Biochemist: The target is the uncharacterized protein C6orf136 homolog from Macaca mulatta: MEEHLSVMYERLRQELPKLFLQSHDYSLYSLDVEFINEILNIRTKGRTWYILSLTLCRFLAWNYFSQLRLEVLQLTRHPENWTLQARWRLVGLPVHLLFLRFYKRDKDELYRTYDAYSTFYLNSSGLICRHRLDKLMPSHSPPTPVKKLLVGALVALGLSEPEPNLNLCSKP

The starting design is a 93-residue minibinder: MSPEEKEEKKAKRKLHKRNLKAIKAYMKIGRKVFRANMKELRRKIKKYAKKGMFELAMVYYEELQEKKRNHRQLMKDLRDLRADVLRMLKALN

This is the structural model for those sequences.
């Protein structure tokens, strides 16, 4: 039981920085993995939808940012609820500011950072069965154009569920 | 065999076919955006090289190379996912 957390901890230490840079190892996830994105208020079920959601996010981020990277700020094991919790930071240079990179010697002003908090839940087989994504506090940052683009693209491609329209028969 | 199992199998097959359509659409959009990005970046590289602004032209050349790498990765990920979905669809038969 705790072996699964330790194995997954080492795998995520290696795999999380790859999330927006190259292929992530999706064999770490169960086929029915649930993705709960509280930043965008989106939920998906199934590994196919999870992969499509992350791939779309990476595609949009790569088009808006240059030199995109993910920094893992903290990764912790929580045996009490069978979770691994990660604080991570997406760092990138908006492409419309590339011109200023030539002009400014202090380039830190040009980079944007976005911090987030991921909770990975393990099942009895040691696979990730749920990934919950939350925005890291403080919460009063204005919405970014990237966030609007991501939500719009997910809706346009049918990756997020609007709401069930009329399931009036009752509960499952 | 049972009616309930038949309906579940039919629903899963429909879901996989929908996912294949989504992957195909994503590939098409990805190629279109990539070609537009390449055209725009090549134009900027030529523009600034003609103006003698070679350092700025190099910045856009580096961005062009980064977008090529990202596009190759995107297409690989989508092909791998398509193969997985096709495998799951075949397993239903």
């Amino acid at each position: 039981m705790e072996e699964h957390l330790s194995v997954m901890y080492e795998r995520l230490r290696q795999e999380l920085p790859k999330l927006f840079l190259q292929s992530h190892d999706y064999s770490l996830y169960s086929l029915d993995v649930e993705f709960i994105n509280e930043i965008l208020n989106i939920r998906t079920k199934g590994r196919t939808w999870y992969i499509l959601s992350l791939t779309l996010c990476r595609f949009l981020a790569w088009n808006y940012f240059s030199q995109l990277r993910l920094e893992v700020l903290q990764l912790t094991r929580h045996p009490e609820n069978w979770t691994l919790q990660a604080r991570w930071r997406l760092v990138g240079l908006p492409v419309h500011l590339l011109f200023l990179r030539f002009y400014k010697r202090d380039k830190d002003e040009l980079y944007r950072t976005y911090d987030a908090y991921s909770t990975f839940y393990l099942n009895s087989s040691g696979l990730i069965c749920r990934h919950r994504l939350d925005k890291l506090m403080p919460s009063h940052s204005p919405p970014t154009p990237v966030k609007k683009l991501l939500v719009g693209a997910l809706v346009a491609l049918g990756l997020s569920e609007p709401e069930p329209n009329l399931n009036l028969c009752s509960k499952p | 065999m049972s009616p309930e199992e038949k309906e579940e199998k039919k629903a899963k097959r429909k879901l996989h076919k929908r996912n294949l359509k989504a992957i195909k659409a994503y590939m098409k959009i990805g190629r279109k955006v990539f070609r537009a990005n390449m055209k725009e970046l090549r134009r900027k590289i030529k523009k600034y090289a003609k103006k003698g602004m070679f350092e700025l032209a190099m910045v856009y050349y580096e961005e062009l190379q980064e977008k090529k790498r990202n596009h190759r990765q995107l297409m690989k990920d989508l092909r791998d996912l398509r193969a997985d979905v096709l495998r799951m669809l075949k397993a239903l038969n």

How does it sit?

Structural biologist: All structures and binding effects here are computed predictions, not measurements. Two binder helices lie against a largely helical surface. The first runs past target W49, L52, F59 and N63. The second covers target F102, L98, W62 and T48, and its D77 forms a salt bridge with target R58. Each candidate is compared with the parent, the best design so far.

Biochemist: In helix 2, E63 hydrogen-bonds to target S66, N70 touches target W62, and V85 meets target T48. Should E63H/N70M/V85W keep, gain or lose binding?

Structural biologist: It is predicted to lose a great deal. H63 still touches target S66, but without the hydrogen bond. M70 reaches target L21 and W85 bonds to target T48, while contacts with target F59 and L52 are lost elsewhere. The added bulk may unseat the helix, though no single substitution can be blamed.

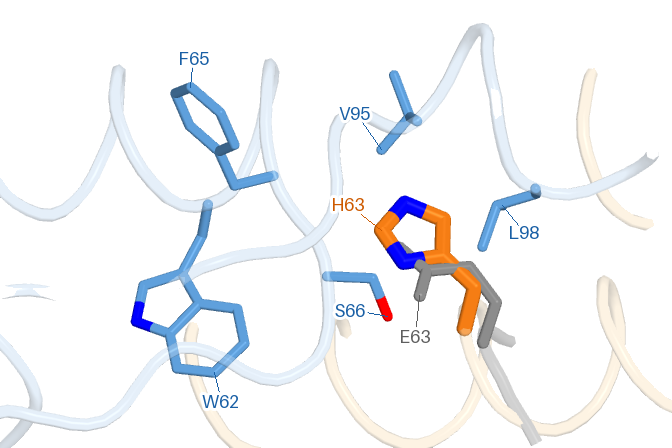
E63H near target S66, V95 and L98, with the old side chain gray, the new one orange and target residues blue. Dashes in these pictures mark polar contacts in a single prediction; the discussion ignores those that don't recur across predictions.

Biochemist: Binder I29 grazes target L157, V59 touches target L98, and L81 rests against target T48, I51 and L52. Does I29W/V59Y/L81Y favor complex formation?

Structural biologist: Formation is disfavored in the prediction. W29 reaches the target stretch around P162, and both tyrosines add hydrogen bonds, so the new contacts don't explain the decline.

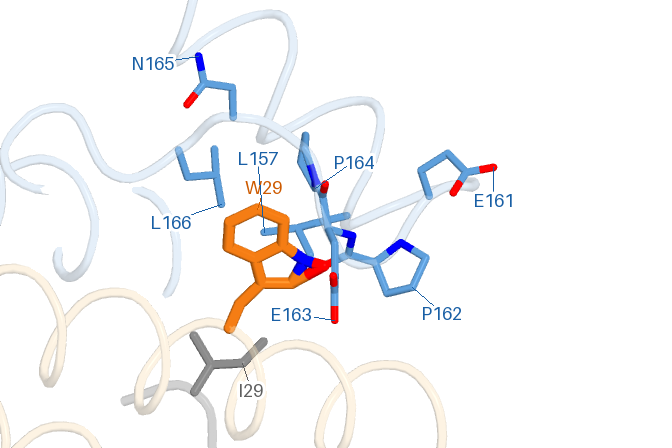
I29W with target L157 and E161 through L166.

Biochemist: In helix 1, I23 touches target L52 and N37 hydrogen-bonds to target N63. Does I23L/N37S enhance affinity?

Structural biologist: No, predicted affinity is greatly diminished. The binder cannot be placed reliably, so there are no new contacts to interpret, and either substitution could be responsible.

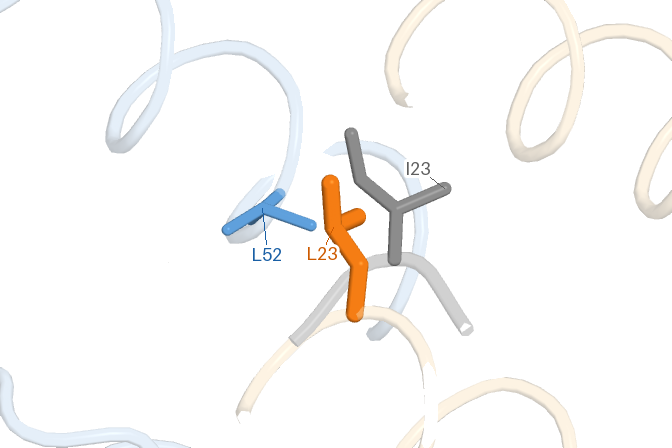
I23L with target L52.

Biochemist: Binder Y26 lies against target T55, L56, F59 and L157, and K67 bonds to the backbone of target W62. Tell me whether Y26V/K67Y gains or loses affinity.

Structural biologist: Neither; modelled affinity is about unchanged. V26 touches target L52 and L56, and Y67 hydrogen-bonds to target N63. A smaller hydrophobic group may suffice at 26, or the two changes may offset each other.

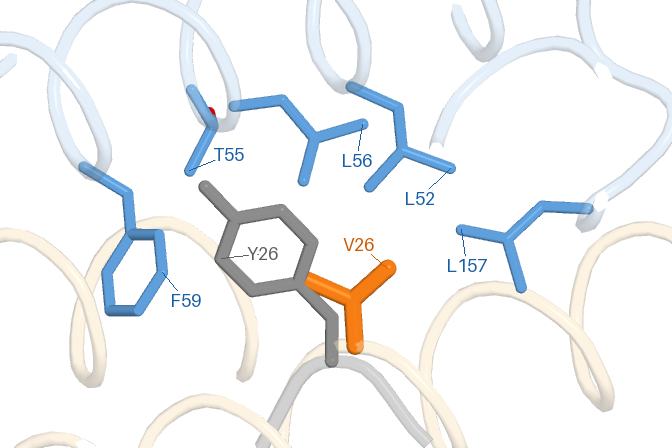
Y26V among target L52, T55, L56, F59 and L157.

Biochemist: Binder R18 bonds to the backbone of target G158, while N19 touches target T48 and bonds to target W49. R18K/N19H: good or bad for binding?

Structural biologist: Good, predicted affinity rises, and this becomes the parent. K18 forms a salt bridge with target E161, and H19 lies against target T48 and W49. Charge pairing and a ring beside the tryptophan could both contribute.

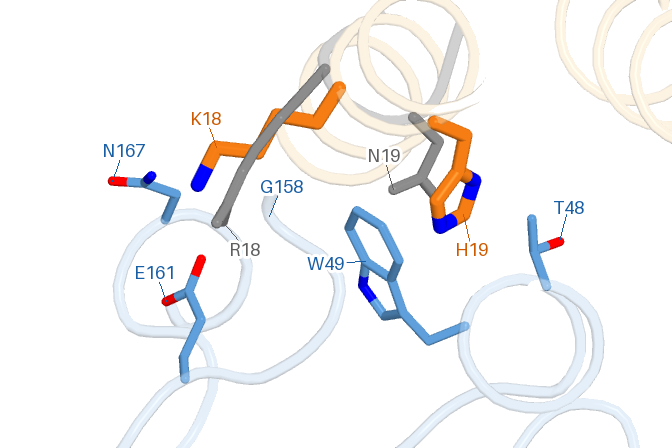
R18K/N19H near target T48, W49, G158 and E161.

Biochemist: That H19 sits on target T48 and W49, and binder V59 on target L98. True or false: H19Q/V59I strengthens binding.

Structural biologist: False; computed binding is essentially unchanged. Q19 keeps both neighbors, suggesting a ring is not essential there. I59 additionally reaches target R101 and F102, without evident benefit.

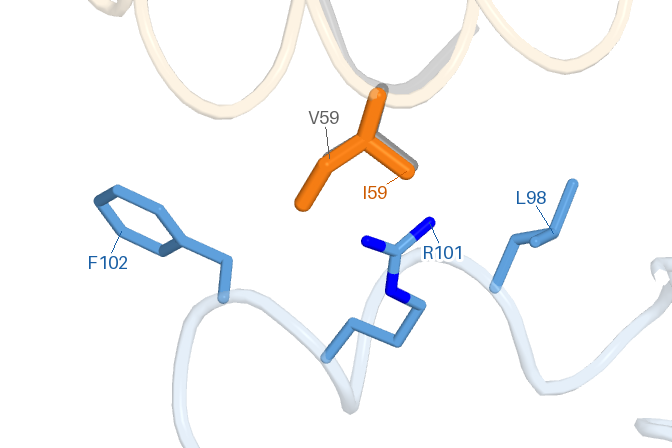
V59I beside target L98, R101 and F102.

Biochemist: Binder E4 has no stable contact, V33 touches target F59, and E62 pairs with target R101. Is E4L/V33L/E62Q expected to keep, gain or lose binding?

Structural biologist: It is expected to lose binding. L4 reaches target C169 and K171, L33 shifts from target F59 to N63, and neutral Q62 gives up the salt bridge. Losing either the aromatic contact or the charge pair could explain it.

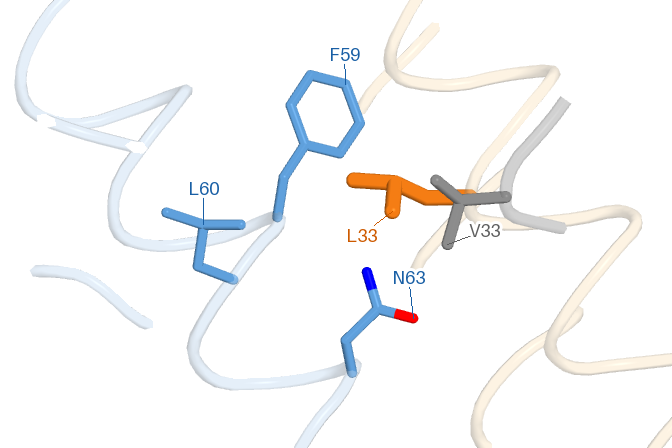
V33L near target F59, L60 and N63.

Biochemist: Binder N37 bonds to target N63, and N70 touches target W62. Is complex formation favored or disfavored by N37H/N70K?

Structural biologist: Slightly disfavored, by prediction. Both new residues keep those partners, but binder E55 leaves target F102 and binder Q73 leaves target W62, perhaps reflecting a small shift of helix 2.

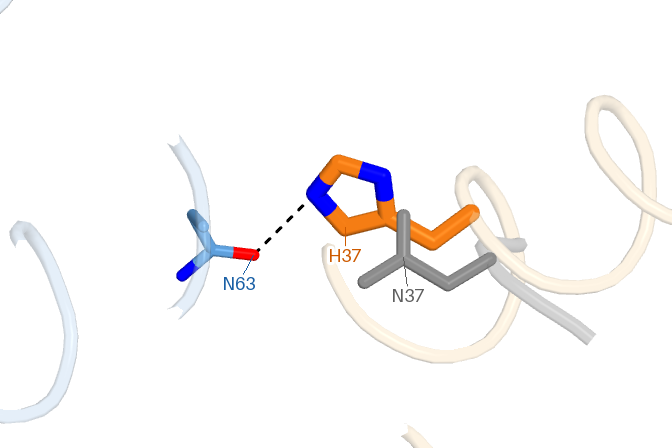
N37H beside target N63.

Biochemist: Binder R35 has no lasting contact, and N70 still rests on target W62. Does R35K/N70Q enhance affinity over the parent?

Structural biologist: Yes, predicted affinity is slightly enhanced, and both substitutions carry forward. K35 stays unengaged and Q70 retains target W62, while binder R69 and Q73 gain backbone hydrogen bonds to target L21 and Q22. The longer amide may settle the helix against that loop.

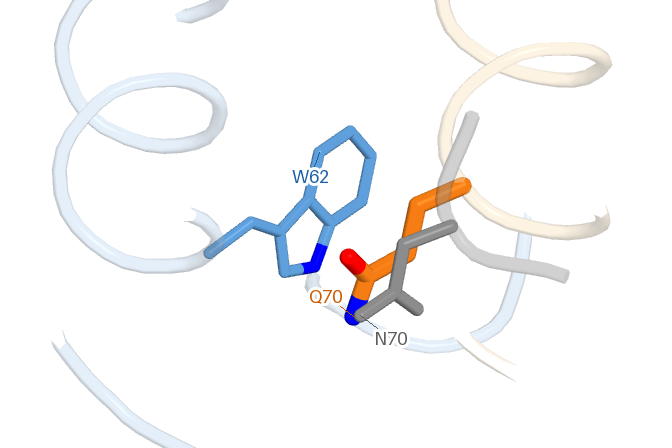
N70Q beside target W62.

Biochemist: Neither E7 nor I29 steadily touches the target in this parent. Does E7A/I29L gain or lose affinity?

Structural biologist: Neither; computed affinity is about the same. A7 remains free and L29 reaches target F59, but binder contacts with target W49, L52 and T55 are lost, possibly cancelling that gain.

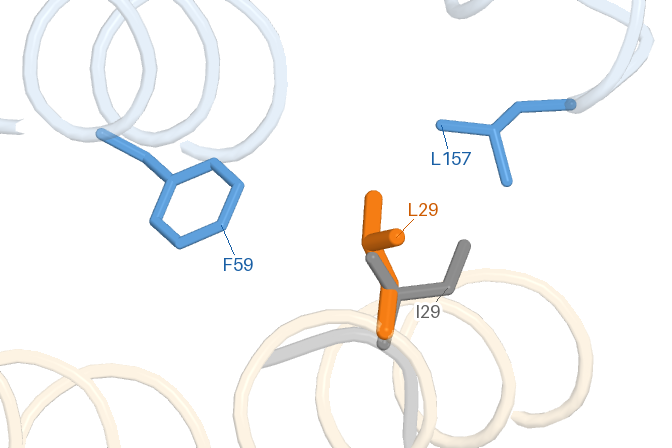
I29L near target F59 and L157.

Biochemist: Take the unengaged I29 again, along with Q70, which touches target W62. Is I29L/Q70N good or bad for binding?

Structural biologist: Probably bad; modelled binding appears to drop. L29 meets target F59 and N70 keeps target W62, but the backbone bonds to target L21 and Q22 disappear. Since I29L is tolerated alongside E7A, the shorter amide is the likelier cause.

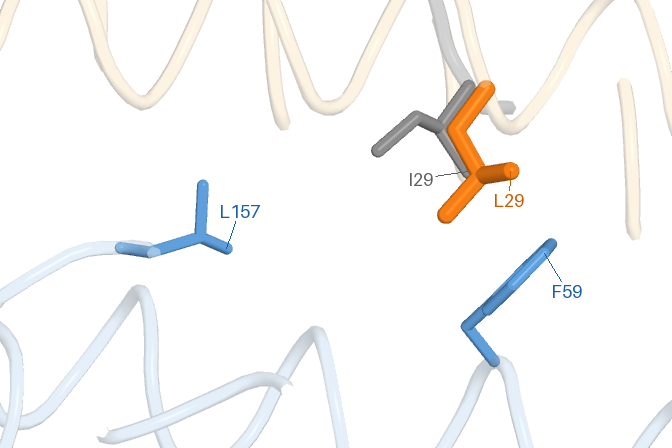
I29L with target F59 and L157.

Biochemist: Binder V33 touches target F59, and N37 bonds to target N63. True or false: V33I/N37R strengthens binding.

Structural biologist: False; predicted binding gets weaker. I33 keeps target F59, whereas R37 abandons the hydrogen bond and reaches target V95. The bonds to target L21 and Q22 also go. Arginine may be too long here, though its effect isn't isolated.

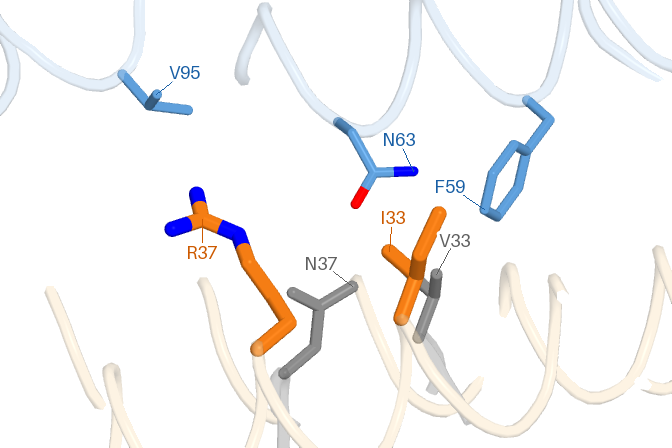
V33I/N37R near target F59, N63 and V95.

Biochemist: Binder R69 bonds to the backbone of target F20 and L21, and Q70 touches target W62. Should R69W/Q70R keep, gain or lose binding?

Structural biologist: It is predicted to lose binding. W69 leans on target Q22 without those bonds, although R70 bonds to target L21 and Q22. Arginine suits backbone carbonyls, but moving it one position along may spoil the fit.

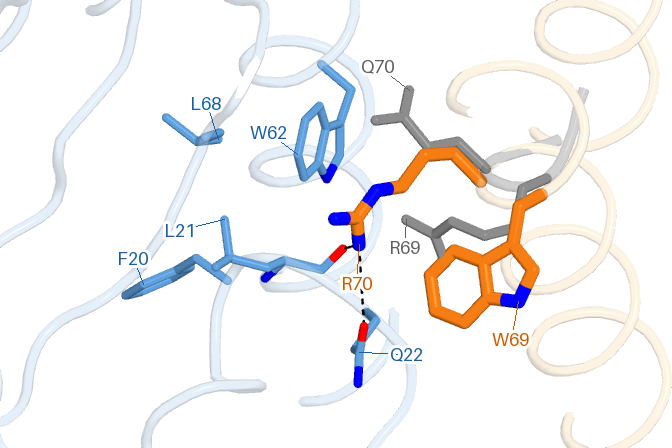
R69W/Q70R near target F20, L21, Q22 and W62.

Biochemist: Binder E8 has no regular partner, A22 touches target W49, and L74 touches target F59. Does E8R/A22T/L74F favor or disfavor the complex?

Structural biologist: The modelled complex is slightly favored, making this the parent. R8 remains unengaged, T22 spans target W49 and L52, and F74 spans target T55 and F59. Modestly larger side chains plausibly cover this hydrophobic face better, but their contributions can't be separated.

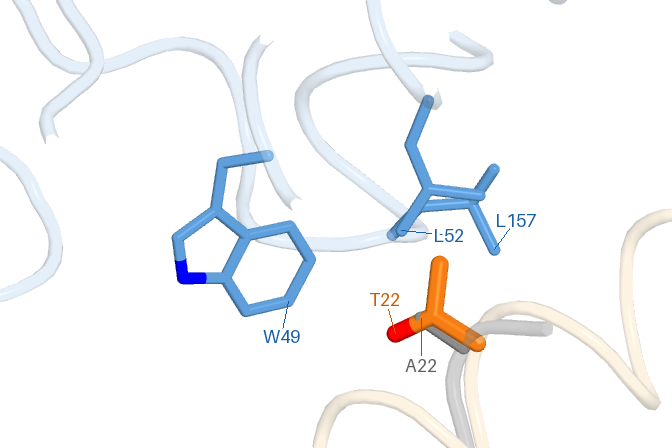
A22T among target W49, L52 and L157.

Biochemist: Binder G30 scarcely reaches target F59, and E55 rests on target F102. Does G30V/E55Y show enhanced affinity?

Structural biologist: No, computed affinity is diminished. V30 meets target F59 and Y55 adds a hydrogen bond to target Y103, but binder T22 and Y26 both lose target L52. A side chain in place of glycine might lever helix 1 away.

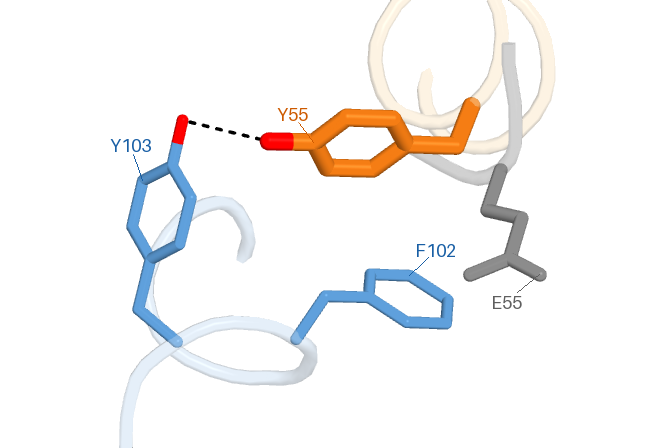
E55Y beside target F102 and Y103.

Biochemist: Binder Y26 now contacts target L52, L56 and L157, while Q73 bonds to the backbone of target Q22 and touches target W62. Tell me whether Y26I/Q73S gains or loses affinity.

Structural biologist: It loses a little predicted affinity. I26 only brushes target L52, and S73 hardly reaches its neighbors. Serine seems too short for the loop bond, though isoleucine may also contribute.

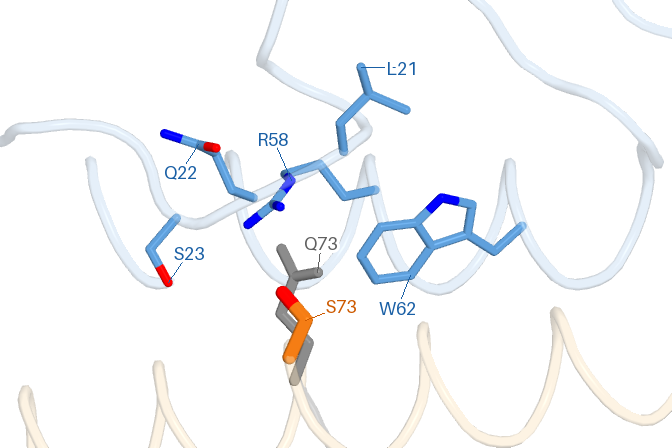
Q73S near target Q22, S23, R58 and W62.

Biochemist: Binder Y26 sits among those same leucines, and the binder's own L56 touches target F99. Y26L/L56E: good or bad?

Structural biologist: Neither, really. Predicted binding holds steady. L26 only skims the target leucines, and E56 lies against target F102, perhaps using its methylene groups. Neither original side chain appears indispensable.

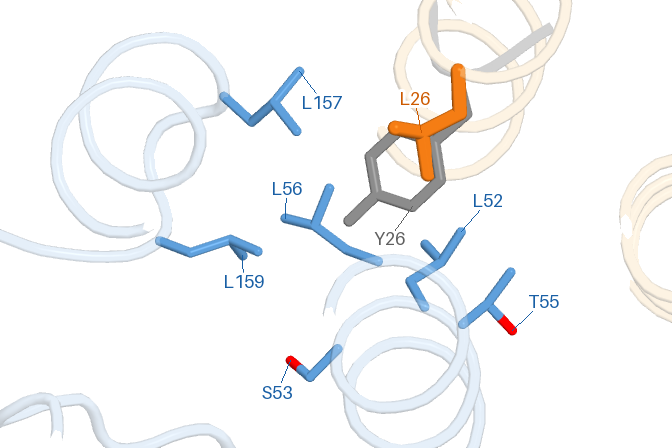
Y26L among target L52, L56 and L157.

Biochemist: Binder L15 touches target W49, Y26 bonds to the backbone of target L52, and E63 bonds to target S66. True or false: L15D/Y26F/E63D strengthens binding.

Structural biologist: False; modelled binding is essentially unchanged. D15 hydrogen-bonds to target W49, F26 touches target L52 and L56, and D63 keeps the bond to target S66. The tyrosine hydroxyl seems dispensable, and a shorter carboxylate adequate at 63.

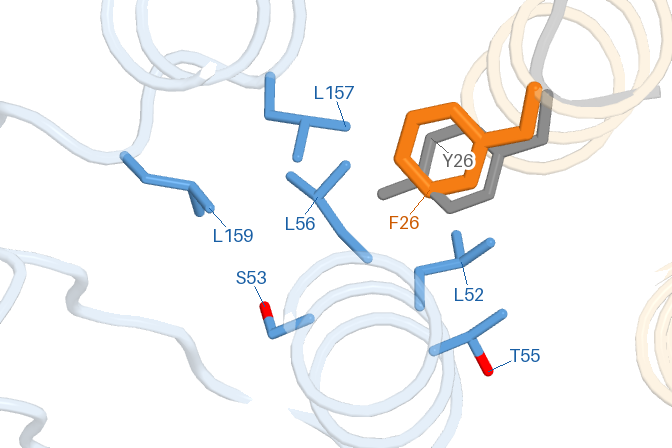
Y26F near target L52, L56 and L157.

Biochemist: Binder H19 touches target T48 and bonds to target W49, and N37 bonds to target N63. Should H19Y/N37T keep, gain or lose binding?

Structural biologist: It is expected to keep it, so the parent stands. Y19 covers target T48 and W49, while T37 makes only glancing contact with target N63. Neither hydrogen bond looks essential in this combination.

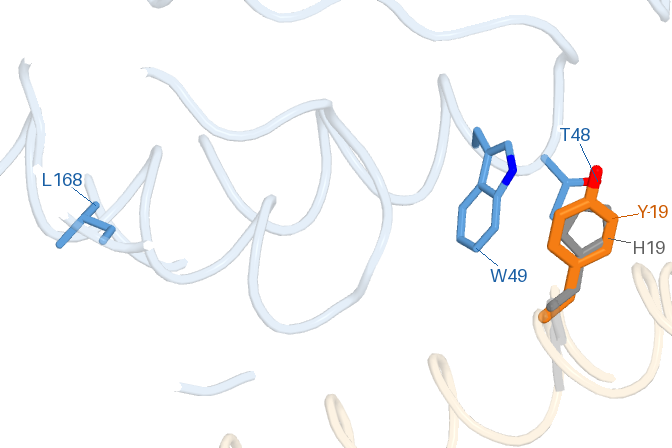
H19Y near target T48, W49 and L168.

Biochemist: Which design is best overall?

Structural biologist: The one carrying E8R/K18/H19 at the first three changed positions, written in full as E8R/R18K/N19H/A22T/R35K/N70Q/L74F. It is predicted to bind far better than the start, with a confidently modelled interface: MSPEEKERKKAKRKLHKKHLKTIKAYMKIGRKVFKANMKELRRKIKKYAKKGMFELAMVYYEELQEKKRQHRQFMKDLRDLRADVLRMLKALN

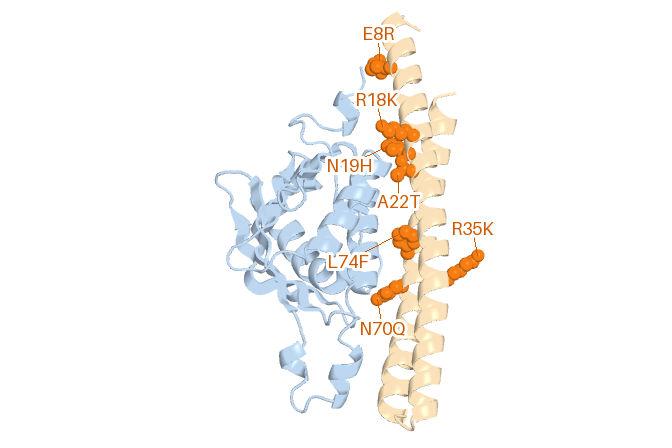
The final complex, with the target pale blue, the binder pale orange and side chains differing from the start as orange spheres.

Biochemist: What does this target want from a binder?

Structural biologist: The predictions favor close hydrophobic coverage bordered by polar contacts. On helix 1, that means lysine at 18, histidine, glutamine or tyrosine at 19, and threonine at 22 around target W49. Binder I23 meets target L52, and V33 meets target F59. Position 26 accepts several hydrophobic side chains, while 37 fares best with asparagine or threonine.

On helix 2, they favor a carboxylate at 63 for target S66, glutamine at 70 against target W62, and long hydrogen-bond donors at 69 and 73 for the backbone of target L21 and Q22. Binder F74 covers target T55 and F59, D77 pairs with target R58, and L81 lies on target I51 and L52. Binder positions 55, 56, 59 and 60 cover the patch formed by target L98, F99 and F102.

They disfavor adding several bulky residues together, and the combinations that enlarge binder G30, remove the charge at 62 or 69, or pair I23L with N37S. Those cautions apply to combinations, since no substitution appears alone. Extra contacts often come with weaker predicted binding, so preserving the fit along target L52, F59 and W62 appears to matter more than reaching new surface.